# Tuning a helical minibinder against a cupin barrel

A lone phenylalanine lies among aliphatic and charged side chains at a site formed mostly by β-strands. The site belongs to the target, a bacterial Cupin 2 conserved barrel domain-containing protein.

Target sequence: MTKQALTEPDTIAPLADQASPDMYAELVNTGVSRLARMVMPPGATDAPHRLPEEIVYFIRGGTLSIRLEDGTSVEKEVADGEVMHNGPWTHQVTNAGENEIEAIIFERLDNDIEGADNG

Starting 91-residue minibinder: MARRRRRRFRRRLGPEELPVVDAAFDIFYDMAEAFGFSEEEIEAFFDELFDQLEGLFEDFSRGRISRREFYRRFFRILLRNLELVEELARQ

All structures and outcomes are computed rather than measured, with changes in binding reflecting how a structure prediction model rates each variant's interface.

## R72Y

Problem: The starting binder has no reliable placement on the target. What happens when R72, in its helix 4, becomes tyrosine?

Solution: Predicted affinity is essentially unchanged, and the placement stays uncertain. The starting design remains the current lead.

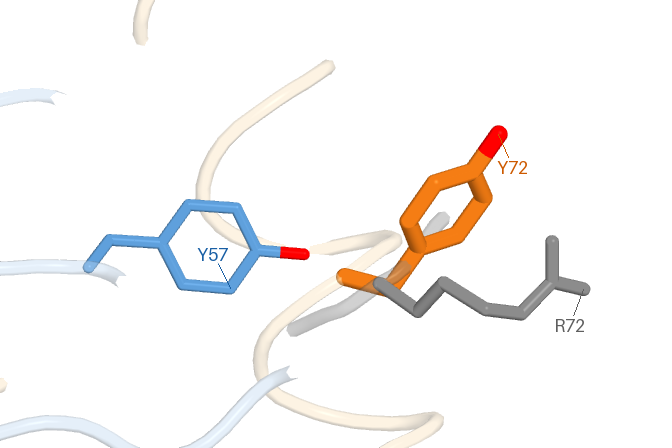
R72Y near target Y57, with the old side chain gray, the new one orange and the target residue blue. Throughout, dashed lines are the polar contacts of just the one model drawn; the text follows the consensus of the predictions, so the two can differ.

## V20Q and F75L

Problem: Neither binder V20 (helix 2) nor F75 (helix 4) has dependable contacts. How do V20Q and F75L fare together?

Solution: The calculation disfavors the pair. The binder is still unsettled, and the two effects cannot be separated.

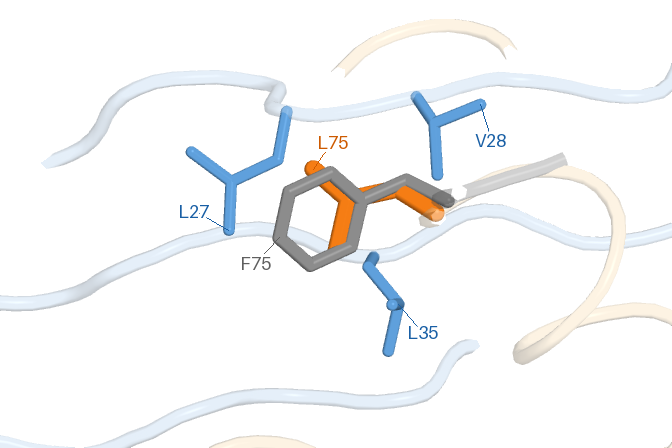
F75L near target L27, V28 and L35, with the old binder overlaid on the new pose.

## L82F

Problem: Binder L82, in helix 4, has no established partner. Does a larger, aromatic phenylalanine matter?

Solution: The variant is about level with the current lead and is not kept. No clear binding mode emerges.

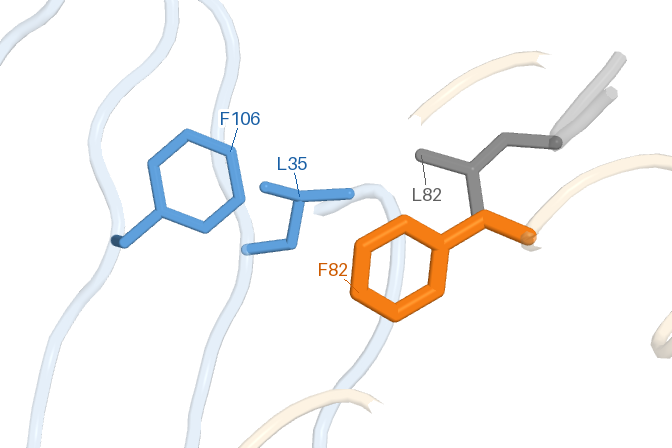
L82F near target L35 and F106.

## F75Y

Problem: Tyrosine adds a hydroxyl to binder F75, whose contacts are still undefined. What follows?

Solution: Predicted affinity is lower. Without a trustworthy pose, contacts cannot explain why.

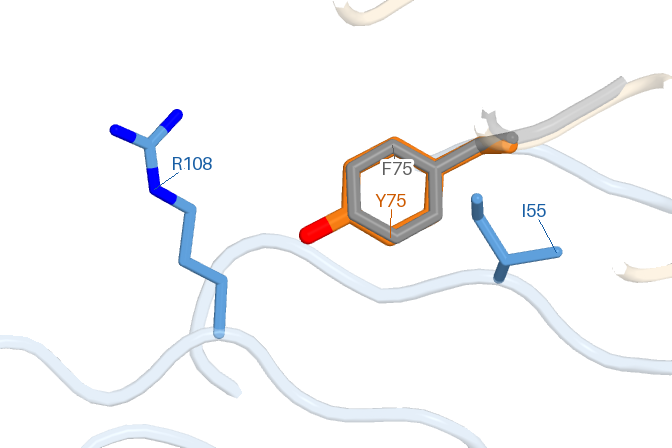
F75Y near target I55 and R108, with the old binder overlaid on the new pose.

## E86L

Problem: Binder E86, late in helix 4, has no assignable contacts. What does exchanging it for leucine do?

Solution: The modelled interface improves, making this the current lead. L86 rests against target V28, suggesting that a nonpolar side chain helps the binder settle where a charged one did not.

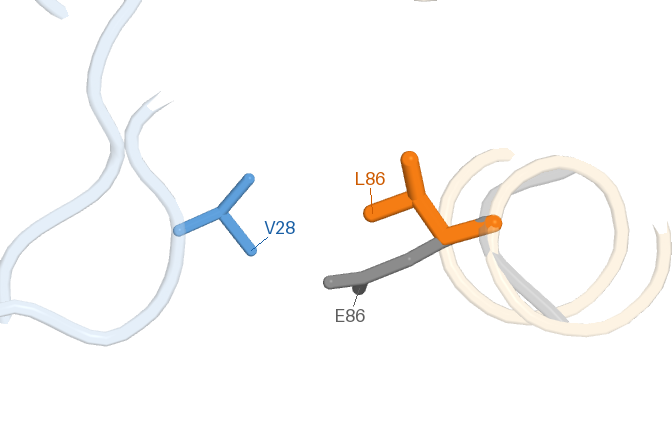
E86L beside target V28, with the old binder overlaid on the new pose.

## L56A and R68Q

Problem: Binder L56 (helix 3) makes no consistent target contact, while R68 (helix 4) lies against target A79, D80 and G81. What comes of combining L56A and R68Q?

Solution: Predicted affinity is much higher, and both mutations are kept. A56 likewise lacks a steady partner, and Q68 only brushes target D80, G81 and E82. These contacts do not explain the gain, and neither mutation can be credited alone.

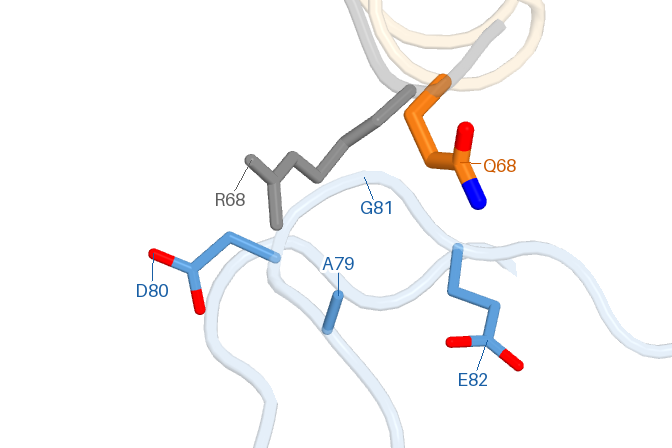
R68Q beside target A79, D80, G81 and E82.

## D26T

Problem: Binder D26, in helix 2, forms a salt bridge with target R108. How does threonine compare?

Solution: The modelled interface deteriorates sharply. T26 holds no lasting target contact, probably because a neutral side chain cannot replace the charge pairing.

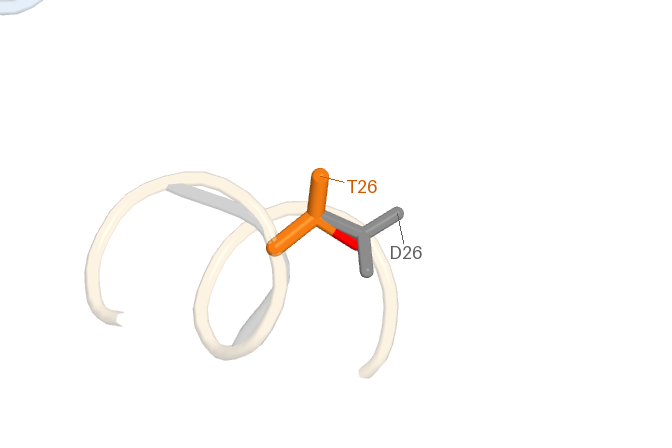
D26T, with the old binder overlaid on the new pose and no target residue near enough to draw.

## L78Y

Problem: Binder L78, in helix 4, sits against target F106. What is the effect of tyrosine here?

Solution: This variant is far inferior by the score. Y78 still meets target F106, but binder L79 loses target L35. The larger, more polar ring may disturb neighboring packing.

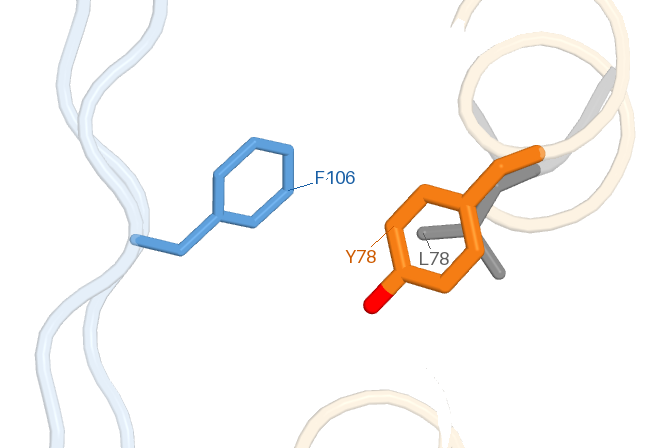
L78Y beside target F106.

## V20L

Problem: Binder V20 now nestles against target I55, V83 and H85. How does leucine, one carbon larger, perform?

Solution: The calculation strongly disfavors it. L20 keeps the same partners, but binder A23 loses target I55, and binder L79 trades target L35 for Y57. The extra bulk seems to shift both helices on the sheet.

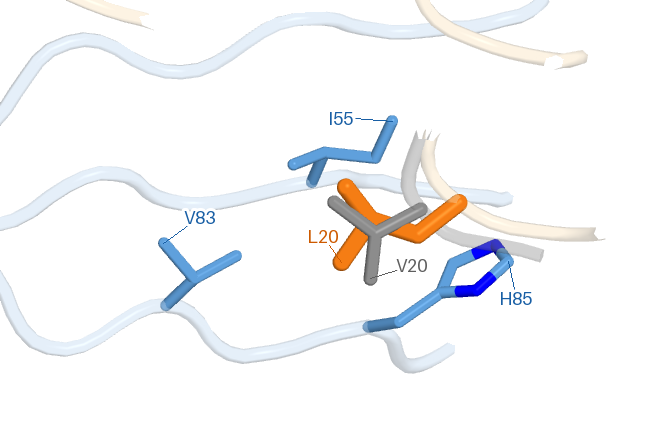
V20L beside target I55, V83 and H85.

## R76P

Problem: Binder R76, within helix 4, has no persistent target contact. What happens with proline?

Solution: Predicted affinity is higher, and R76P joins the current lead. P76 grazes target Y57, while binder Q68 gains a hydrogen bond to the backbone of target D80. Proline often bends helices, so a local adjustment may improve the fit.

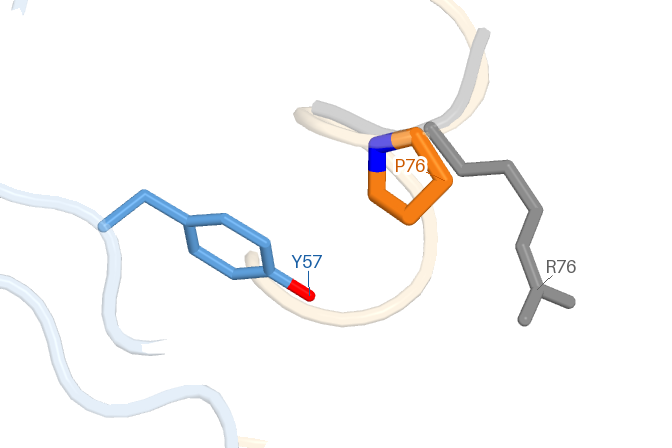
R76P near target Y57.

## P76L

Problem: Binder P76 lightly touches target Y57. What if leucine takes its place?

Solution: The modelled interface deteriorates greatly, so proline stays. Like arginine before it, L76 finds no steady partner. The position may reward proline's compact shape or backbone geometry more than hydrophobicity.

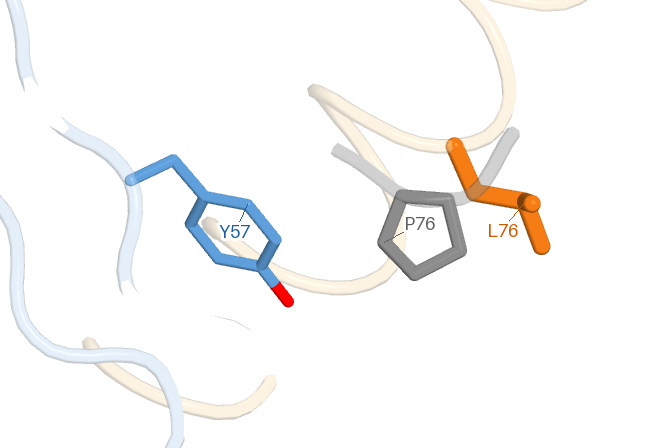
P76L near target Y57.

## A24W

Problem: Binder A24, in helix 2, just reaches target I55. How does tryptophan change things?

Solution: Predicted affinity is much lower, and the binder no longer has a reliable placement. There is probably too little room for the large ring.

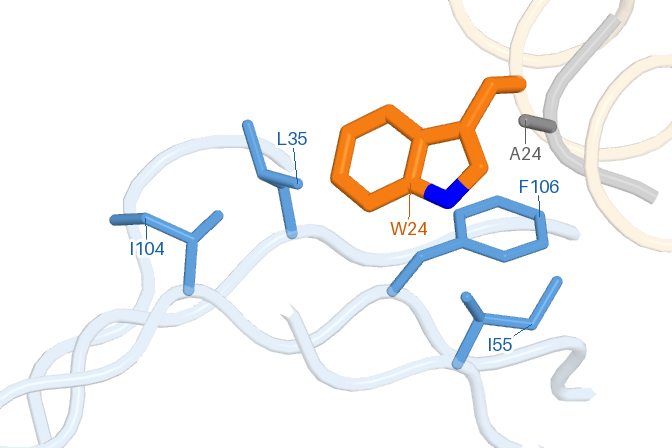
A24W near target L35, I55, I104 and F106.

## L79D

Problem: Binder L79, in helix 4, contacts target L35, I104 and F106. What results from aspartate?

Solution: The variant is heavily disfavored by the calculation. D79 maintains none of these contacts, likely because burying a charge in a nonpolar patch is costly.

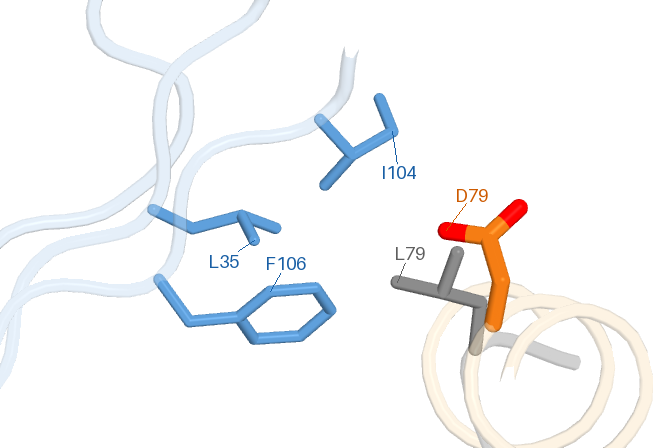
L79D near target L35, I104 and F106.

## D30S

Problem: Binder D30, in helix 2, leans on target loop residue V32. How does serine fare?

Solution: Predicted affinity holds about steady, and the current lead keeps aspartate. S30 skims target V32 and S33, and the charge here appears dispensable.

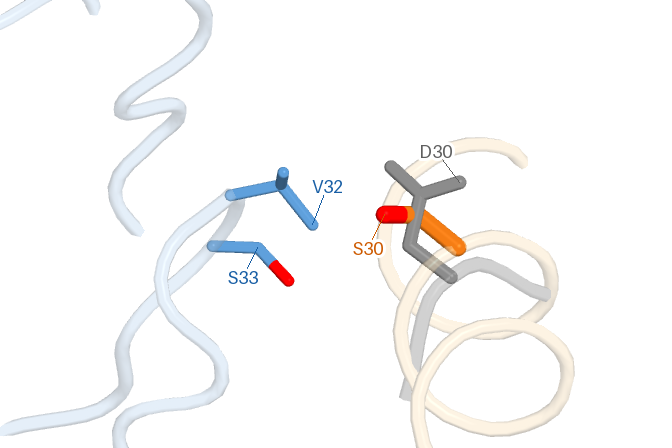
D30S beside target V32 and S33.

## R72F

Problem: Binder R72 now lies over target G81. What does phenylalanine do there?

Solution: It is inferior by the score, although F72 contacts both target D80 and G81. The contacts give no clear reason. Tyrosine made little difference in the starting design, so neither ring shows an advantage.

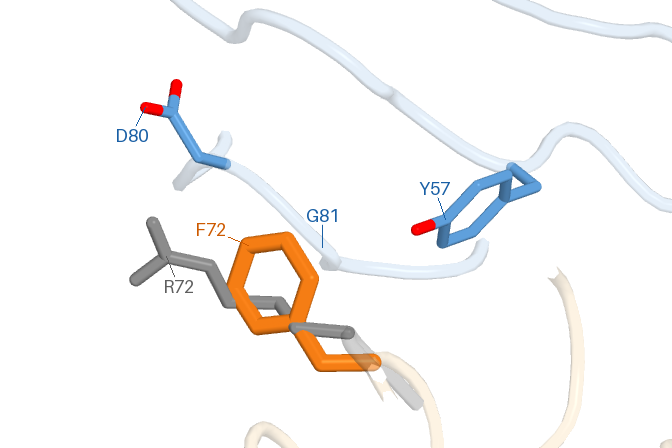
R72F near target Y57, D80 and G81.

## A23M

Problem: Binder A23, in helix 2, rests on target I55. What is the effect of a longer methionine?

Solution: The calculation favors it, and A23M is carried forward. M23 retains target I55 and reaches E53, E54, E107 and R108. Binder I27 loses target R108 and binder F35 loses target T30, but the flexible methionine plausibly fills enough space to outweigh this.

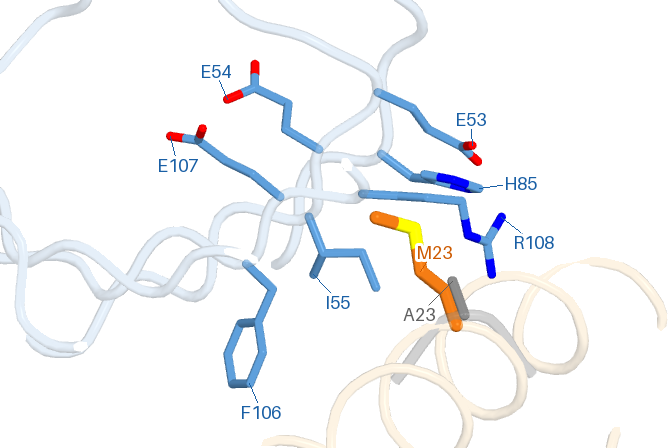
A23M among target E53, E54, I55, H85, F106, E107 and R108.

## I27P

Problem: Binder I27, within helix 2, contacts target S33 and F106. How does proline compare?

Solution: The modelled interface deteriorates. P27 meets target S33 and L35, and binder P19, A24 and D30 gain target H85, F106 and T30, respectively. However, binder M31 loses target T30, S33 and R34, suggesting that proline distorts the helix and draws its next turn away.

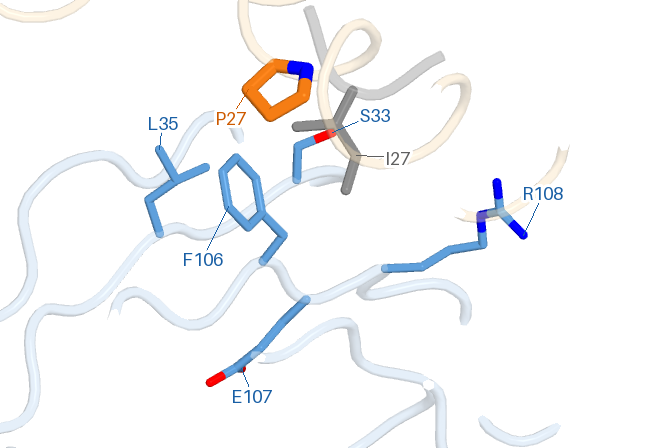
I27P near target S33, L35, F106, E107 and R108.

## The final design

The best design overall carries A23M, L56A, R68Q, R76P and E86L. It is far superior to the start by the score, with a confidently predicted interface.

Final sequence: MARRRRRRFRRRLGPEELPVVDMAFDIFYDMAEAFGFSEEEIEAFFDELFDQLEGAFEDFSRGRISRQEFYRRFFPILLRNLELVLELARQ

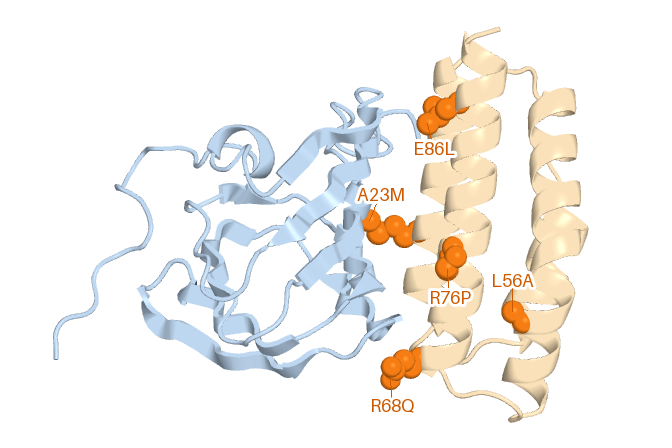
The final complex, with the target pale blue, the binder pale orange and side chains that differ from the start as orange spheres.

## What this target wants

The predictions favor two helices laying nonpolar side chains across the target's strands. On binder helix 4, F75 covers target I55, Y57, V83 and F106, while L78 meets target F106 and L79 meets target L35, I104 and F106. Nearby, binder Y71 and R72 rest on target V83 and G81, and binder Q68 hydrogen-bonds to the backbone of target D80.

On binder helix 2, the calculation prefers compact residues at 20 and 24, a long, flexible methionine at 23, and an aspartate at 26 to pair with target R108. Binder I27, D30, M31, A34 and F35 line the target stretch from V28 to R34.

The predictions argue against extra bulk at binder positions 20, 24 and 78, a negative charge at 79, phenylalanine at 72 and loss of the salt bridge. Proline has to be judged by position: it is favored at 76 but disfavored at 27.